# Side-chain replacements in an antibody Fv directed at a DUF4296 protein

The target is a DUF4296 domain-containing protein from unclassified Fulvivirgaceae, possibly a single domain of it: MNKKIILFAGIILFSCIKKETREKPPWLLERDQMIGFLIDLHLAEAKLVKLGIKKDSTEKLFKAMEQRLFDKHEISDSIYFKSYNYYLEDIKEMKEIYVAVVDSLNVREQLLKQSKTKK

The starting Fv comprises a heavy-chain and a light-chain variable domain: VH: EVQLVESGGGLVQPGGSLRLSCVASGFTFSYFDMNWVRQAPGKGLEWLSYIDDDGINSYYADSVKGRFTISRDNAKNSMYLQMNSLRAEDTAVYYCVRSMGAGSDPGDDGDNESWGQGTLVTVSS VL: DIVMTQSPLSLPVTPGEPASISCRSSQSLDAYGINLLDWYLQKPGQSPQLLIYLNTNRASGVPDRFSGSGSGTDFTLKISRVEAEDVGVYYCMQNNLYSTFGQGTRLEIK

Backbone model:
């Protein structure tokens, strides 16, 4: 534990309360990659709601759209699920990701309203 | 080994009623949407009805709407088709069909669409 | 209702040769570049089986000699090299809110 005893400032400050920072696995998707993919995924879901088709057809269609998003973002589904679960283990990180997703969706909605509104 | 076994077919007079049953085994029944499809002798396929996995939403072809009712009992791994006001043109083999699953288990073919062997309904005087 | 029209209704084929079955819908089946069109095979004395879903995806266990193509209202099922086990009736089906089958195409070895 005290491999850093020679670094007196660090030892004193952390001797009673120790915070550990997890090392990122080399396979982990970066936060920006997660945010970009999640934005597109939520947009795809919104498109499906508008179709008004049978649930089993919607599920098959979403699966196909999801695969196209994996291809677009150049990520595998296995790495996505592993990364998602990694971020779920730290609720603060996952909350920050979803805040960024929601903020980006809100900005897109505002820009769309401006483009449809005459100057 | 997904199995769907239809029963309750038989001979019935016009205007009569029948209730078809489909008993499922080899998979988690409550995860799958279900369908009824029929085929008149020597004829093509006709989709009849759909019920989602929790039984909340159901849909019917116009040819049977108001006369047929789809239902399910997930505790009994069973789906049903109540057929009322039967007509000669309802004579067919009736298939229980499990929709393709939404899951993505690459090593498991258990999500594929599955059909029973069918049960014959004959509507004749 | 969406009407599905198949051609030909009877298709005699020499073993080893390709086969092609056409399906036309009365309305577009396109949903965001994906078409809600399935193909089925009913072999003699058997229940129908799903071959192709969403126009281009082979169901599990379906050989790669089967392929679907087309978009919108015009679709084609191709068998690159017909085998004796391919005999039966082929159906297209639209899979929107309601499902509708085509009339069927009987494939026979001549």
């Amino acid at each position: 534990m005290n491999k850093k005893i020679i670094l007196f400032a660090g030892i004193i400050l952390f001797s009673c309360i120790k915070k550990e920072t997890r090392e990122k696995p080399p396979w982990l998707l970066e936060r920006d990659q997660m945010i970009g993919f999640l934005i597109d995924l939520h947009l795809a879901e919104a498109k499906l709601v508008k179709l008004g088709i049978k649930k089993d057809s919607t599920e098959k269609l979403f699966k196909a759209m999801e695969q196209r998003l994996f291809d677009k973002h150049e990520i595998s589904d296995s790495i996505y699920f592993k990364s998602y679960n990694y971020y779920l283990e730290d609720i603060k990180e996952m909350k920050e990701i979803y805040v960024a997703v929601v903020d980006s969706l809100n900005v897109r909605e505002q820009l769309l309203k401006q483009s449809k509104t005459k100057k | 080994e997904v199995q769907l076994v239809e029963s309750g077919g038989g001979l019935v007079q016009p205007g009569g009623s029948l209730r078809l049953s489909c008993v499922a085994s080899g998979f988690t029944f409550s995860y799958f949407d279900m369908n009824w499809v029929r085929q008149a002798p020597g004829k093509g396929l006709e989709w009849l009805s759909y019920i989602d996995d929790d039984g909340i939403n159901s849909y019917y072809a116009d040819s049977v709407k108001g006369r047929f009712t789809i239902s399910r009992d997930n505790a009994k791994n069973s789906m049903y088709l109540q057929m009322n006001s039967l007509r000669a043109e309802d004579t067919a083999v009736y298939y229980c069909v499990r929709s393709m699953g939404a899951g993505s288990d690459p090593g498991d073919d258990g999500d594929n669409e599955s059909w029973g062997q069918g049960t014959l309904v004959t509507v004749s005087s | 209702d969406i009407v599905m029209t198949q051609s030909p209704l009877s298709l005699p084929v020499t073993p080893g040769e390709p086969a092609s079955i056409s399906c036309r819908s009365s309305q577009s089946l396109d949903a965001y570049g994906i078409n809600l069109l399935d193909w089925y095979l009913q072999k003699p004395g058997q229940s129908p089986q799903l071959l192709i879903y969403l126009n281009t995806n082979r169901a599990s266990g379906v050989p790669d000699r089967f392929s679907g193509s087309g978009s919108g209202t015009d679709f084609t099922l191709k068998i690159s090299r017909v085998e004796a086990e391919d005999v039966g009736v082929y159906y297209c089906m639209q899979n929107n809110l309601y499902s509708t089958f085509g009339q069927g195409t009987r494939l026979e070895i001549k």

The site runs from target Lys47 to Arg68, spanning two helical stretches and the Gly52–Ile53–Lys54 loop between them. It mixes basic residues with acidic Asp56 and Glu59 and hydrophobic Leu51, Ile53, Leu61, Ala64 and Met65. Numbering is sequential along each chain.

All structures and outcomes are computed, with no laboratory measurement behind them. Each mutant is built on and compared with the reference, the best design so far.

## Heavy-chain Tyr50 to Lys and Ser99 to Ala

Introducing heavy-chain Tyr50 to Lys and Ser99 to Ala brings a large decline in predicted binding. In the reference, both residues hydrogen-bond to target Asp56, and Tyr50 also lies against target Lys54. The mutant cannot be placed reliably, so repulsion between the lysines is only a conjecture.

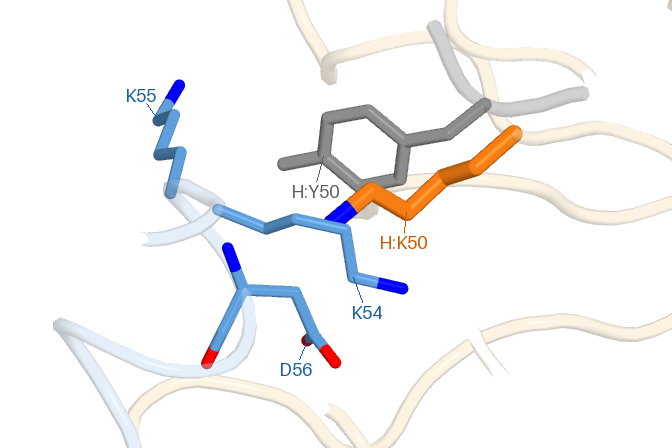
Heavy-chain Tyr50 to Lys near target Lys54, Lys55 and Asp56, with the old side chain gray, the new one orange and target residues blue. Only one of the repeated predictions is pictured each time, with dashes for its possible hydrogen bonds; only those that persist from model to model count as bonds in the text.

## Heavy-chain Asp33 to Leu and Ala102 to Ser

With heavy-chain Asp33 to Leu and Ala102 to Ser, predicted affinity stays about level. Leucine removes an acid from beside target Asp56 and Glu59, but surrenders a hydrogen bond to the Asp56 backbone, as does heavy-chain Tyr50. Ser102 loses alanine's contact with target Glu59. These losses may offset the relief of repulsion.

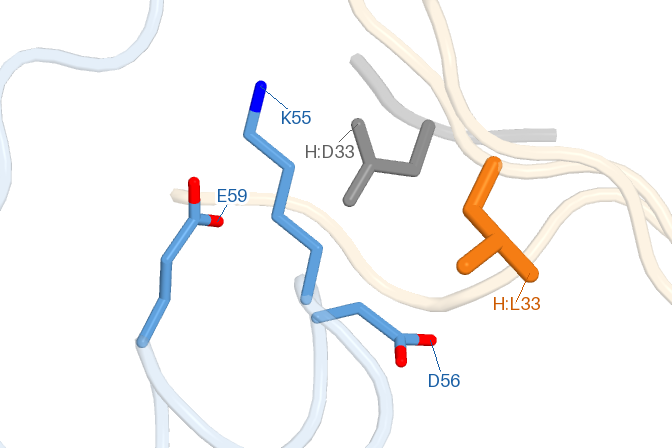
Heavy-chain Asp33 to Leu near target Lys55, Asp56 and Glu59.

## Light-chain Tyr32 to Phe and Leu97 to Phe

Carrying light-chain Tyr32 to Phe and Leu97 to Phe, the Fv is predicted to bind much as the reference does. Phe32 still rests on target Lys47, Leu51 and Met65, without the hydrogen bond to the Lys47 backbone, suggesting that the ring matters more than its hydroxyl. Phe97 keeps target Ile53 and reaches Gly52.

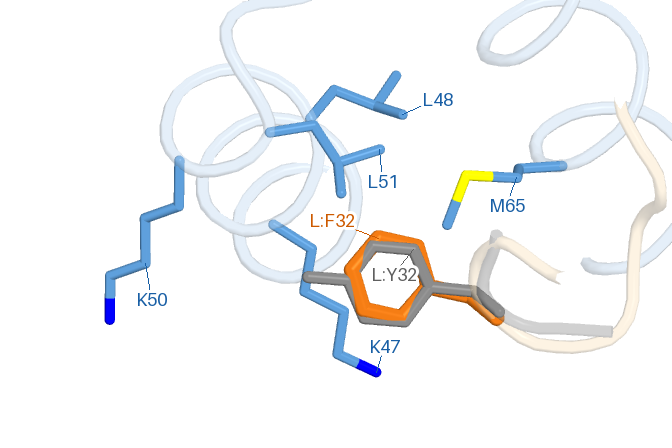
Light-chain Tyr32 to Phe among target Lys47, Leu48, Lys50, Leu51 and Met65.

## Light-chain Asn57 to Lys and Asn96 to Thr

For light-chain Asn57 to Lys with Asn96 to Thr, the computed binding outlook is positive. Position 57, previously without a stable partner, now meets target Ala64. Where Asn96 only grazes the target, Thr96 forms a backbone-to-backbone hydrogen bond with Lys54, perhaps because its branched side chain steadies CDR-L3. The light-chain Tyr32 backbone also bonds to target Arg68. Either replacement could be responsible, and both enter the reference.

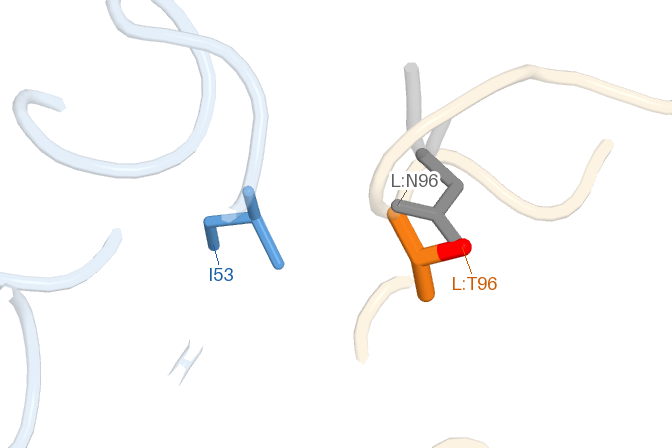
Light-chain Asn96 to Thr beside target Ile53.

## Light-chain Tyr53 to Glu and Ser99 to Leu

Light-chain Tyr53 to Glu with Ser99 to Leu makes modelled binding weaker. The framework glutamate keeps tyrosine's contact with target Lys60 and adds a salt bridge, but leucine cannot reproduce serine's hydrogen bond to target Lys54. The ion pair may not repay the loss of that bond or of the ring.

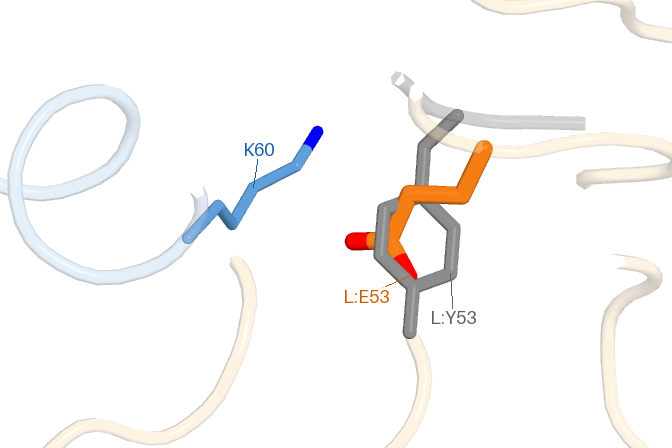
Light-chain Tyr53 to Glu beside target Lys60.

## Heavy-chain Ser104 to Val and light-chain Tyr98 to Thr

Heavy-chain Ser104 to Val and light-chain Tyr98 to Thr together reinforce the predicted interaction. Valine, like serine, only brushes target Lys63. Thr98 hydrogen-bonds through its backbone to target Lys54, which tyrosine scarcely reaches, and heavy-chain Asp52 settles against target Lys55. A closer fit around these lysines is a plausible cause, and both replacements are carried forward.

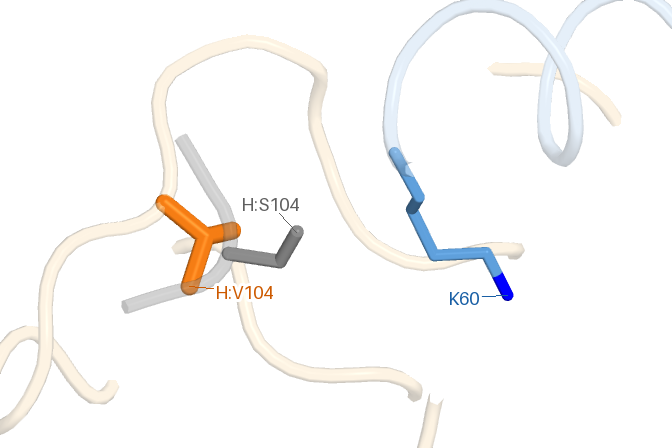
Heavy-chain Ser104 to Val, shown with target Lys60.

## Light-chain Tyr32 to His and Leu54 to Glu

Introducing light-chain Tyr32 to His and Leu54 to Glu sharply lowers predicted binding. Tyrosine covers target Leu51 and Met65, and leucine lies against target Lys60. Both replacements put polar groups into nonpolar contacts, which may be costly, but no dependable bound structure emerges to test this.

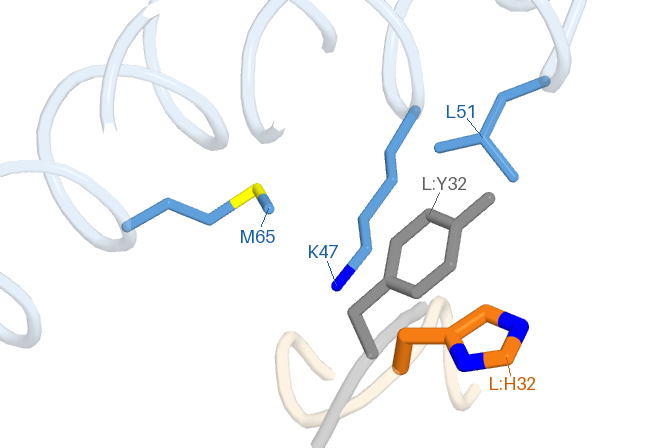
Light-chain Tyr32 to His, laid onto the earlier design's pose, with target Lys47, Leu51 and Met65.

## Light-chain Asn95 to Asp and Thr98 to Trp

For the mutant with light-chain Asn95 to Asp and Thr98 to Trp, computed affinity falls steeply. Asn95 hydrogen-bonds to target Lys54 and Ser57; aspartate gains a salt bridge with Lys54 but brings its charge close to target Asp56. Trp98 loses the backbone bond to Lys54 and finds no lasting partner, while heavy-chain contacts with target Lys55 and Asp56 lapse. Repulsion, bulk or both may be responsible.

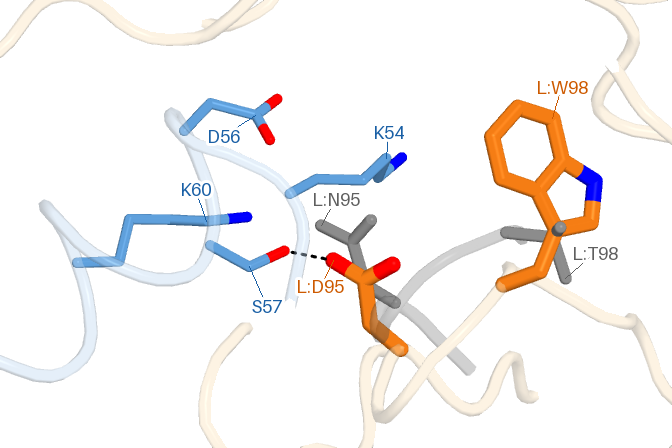
Light-chain Asn95 to Asp and Thr98 to Trp with target Lys54, Asp56, Ser57 and Lys60.

## Heavy-chain Ser99 to Tyr and light-chain Ile34 to Phe

Carrying heavy-chain Ser99 to Tyr and light-chain Ile34 to Phe, the Fv is expected to bind about as well as the reference. Phenylalanine covers the same target residues as isoleucine: Leu61, Ala64, Met65 and Arg68. Tyr99 gives up serine's hydrogen bond to target Asp56, and light-chain Thr98 loses its bond to target Lys54, so neither bond appears essential.

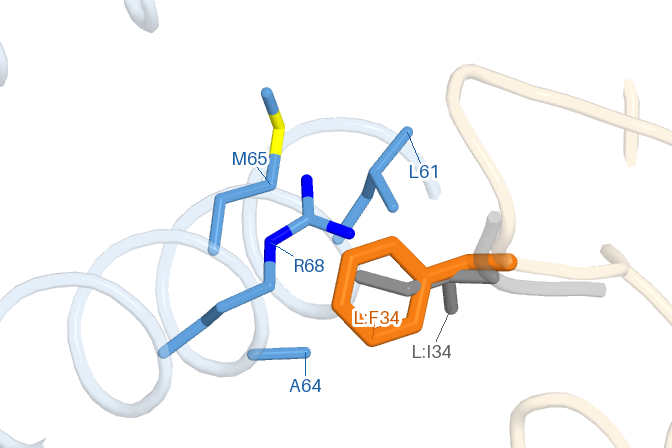
Light-chain Ile34 to Phe against target Leu61, Ala64, Met65 and Arg68.

## Heavy-chain Tyr50 to Phe

For heavy-chain Tyr50 to Phe, the predicted binding outlook is neutral. The ring stays against target Lys54 and Asp56, while hydrogen bonds to the backbone of Lys55 and Asp56 disappear. The hydroxyl therefore seems dispensable.

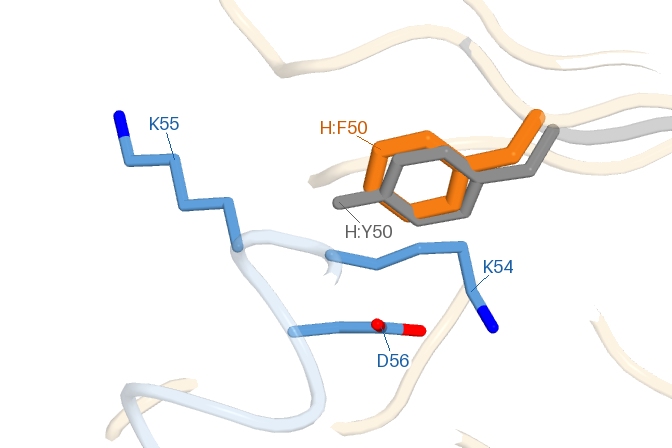
Heavy-chain Tyr50 to Phe near target Lys54, Lys55 and Asp56.

## Heavy-chain Asp33 to His

Heavy-chain Asp33 to His makes predicted binding stronger. Aspartate bonds to the backbone of target Asp56 but sits uncomfortably near the charges of Asp56 and Glu59. Histidine lies against target Lys55, Asp56 and Glu59 and hydrogen-bonds to Glu59. Since the Leu33 mutant also removed the charge without a net gain, these added contacts probably matter. Although light-chain Asp38 loses its salt bridge to target Lys60, this mutant becomes the reference.

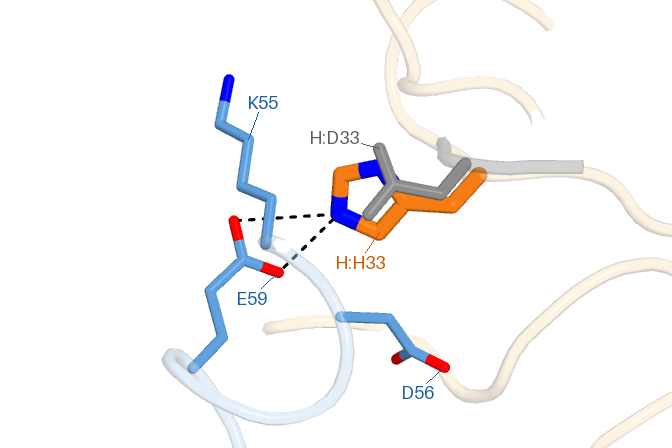
Heavy-chain Asp33 to His with target Lys55, Asp56 and Glu59.

## Light-chain Leu54 to Arg

Light-chain Leu54 to Arg undermines the modelled interaction. Arginine retains leucine's contact with target Lys60, bonds to its backbone and reaches target Ala64. Placing a long, positive side chain beside a lysine may cost more than these contacts return.

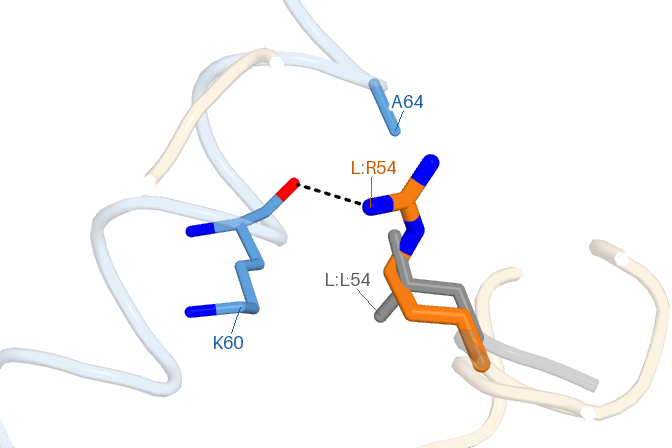
Light-chain Leu54 to Arg near target Lys60 and Ala64.

## Light-chain Tyr32 to Thr and Ile34 to Thr

Introducing light-chain Tyr32 to Thr and Ile34 to Thr gives a decline in predicted binding. Thr32 keeps target Leu51 and Met65 but loses Lys47, and Thr34 keeps target Leu61 but loses Ala64. Thr34 gains a hydrogen bond to target Arg68 as light-chain Gly33 loses its own. The smaller, polar side chains probably cover this hydrophobic surface less well.

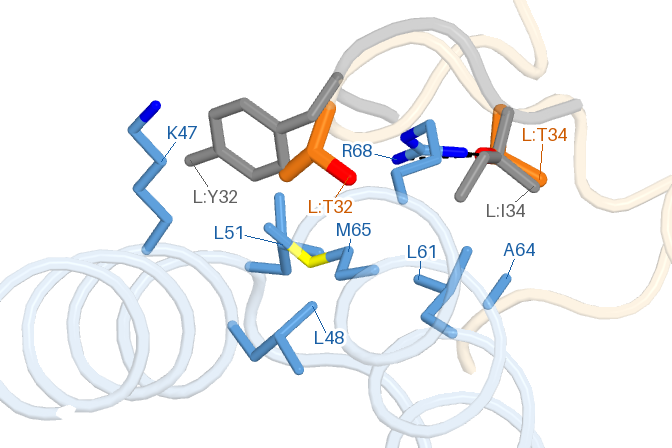
Light-chain Tyr32 to Thr and Ile34 to Thr with target Lys47, Leu48, Leu51, Leu61, Ala64, Met65 and Arg68.

## Heavy-chain Tyr50 to Phe and light-chain Thr96 to Ile

With heavy-chain Tyr50 to Phe and light-chain Thr96 to Ile, expected affinity falls. Phe50 again keeps its ring contacts, whereas Ile96 loses the backbone bond to target Lys54 and only skims the surface. Phe50 alone was neutral in an earlier reference, which points to Ile96. Isoleucine is also branched, so threonine's smaller size or hydroxyl may be what suits this position.

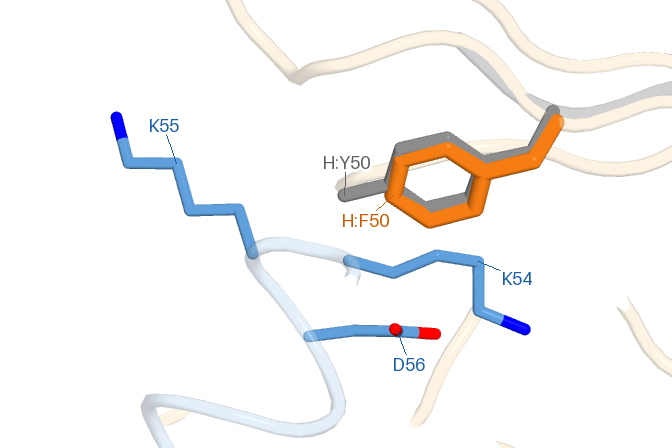
Heavy-chain Tyr50 to Phe with target Lys54, Lys55 and Asp56.

## Light-chain Leu54 to Tyr

Carrying light-chain Leu54 to Tyr, the Fv is predicted to bind far more weakly than the reference. Tyrosine preserves contact with target Lys60 and adds a hydrogen bond to the backbone of target Leu61. The contacts do not explain the loss, though the ring may fit poorly.

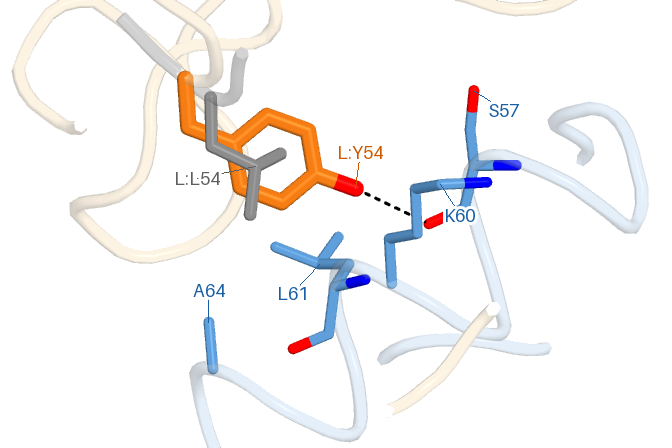
Light-chain Leu54 to Tyr among target Ser57, Lys60, Leu61 and Ala64.

## The resulting design and the preferences of the site

The best design overall is the heavy-chain Asp33 to His mutant: VH: EVQLVESGGGLVQPGGSLRLSCVASGFTFSYFHMNWVRQAPGKGLEWLSYIDDDGINSYYADSVKGRFTISRDNAKNSMYLQMNSLRAEDTAVYYCVRSMGAGVDPGDDGDNESWGQGTLVTVSS VL: DIVMTQSPLSLPVTPGEPASISCRSSQSLDAYGINLLDWYLQKPGQSPQLLIYLNTKRASGVPDRFSGSGSGTDFTLKISRVEAEDVGVYYCMQNTLTSTFGQGTRLEIK

It also carries heavy-chain Ser104 to Val and light-chain Asn57 to Lys, Asn96 to Thr and Tyr98 to Thr. Its predicted binding is far better than that of the starting Fv, and its interface is modelled with moderate confidence.

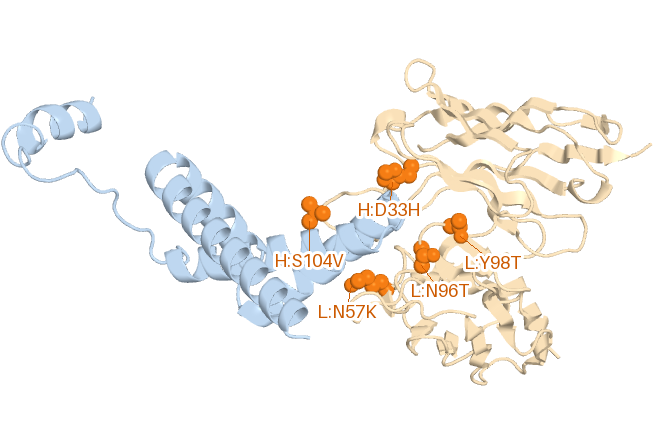
The final complex, with the target pale blue, the binder pale orange and side chains that differ from the start as orange spheres.

Over the target's hydrophobic face, from Leu51 to Met65, the predictions favor tyrosine or phenylalanine at light-chain 32 and isoleucine or phenylalanine at light-chain 34. Against target Lys60 they favor leucine at light-chain 54, where every mutant with a charged or aromatic residue fares worse.

Around target Lys54 they favor compact, uncharged polar residues in the light chain: Asn95, Thr96, Thr98 and Ser99. On the heavy chain they favor an aromatic ring at position 50 and histidine at position 33, facing target Asp56 and Glu59, while Asp53 and Asp54 pair with target Lys55 in the final model.

The changes to avoid are small polar residues over the hydrophobic face, bulky ones in the light-chain positions around Lys54, and charges that land beside their own kind. On this mixed surface, a new salt bridge or hydrogen bond does not by itself improve predicted binding.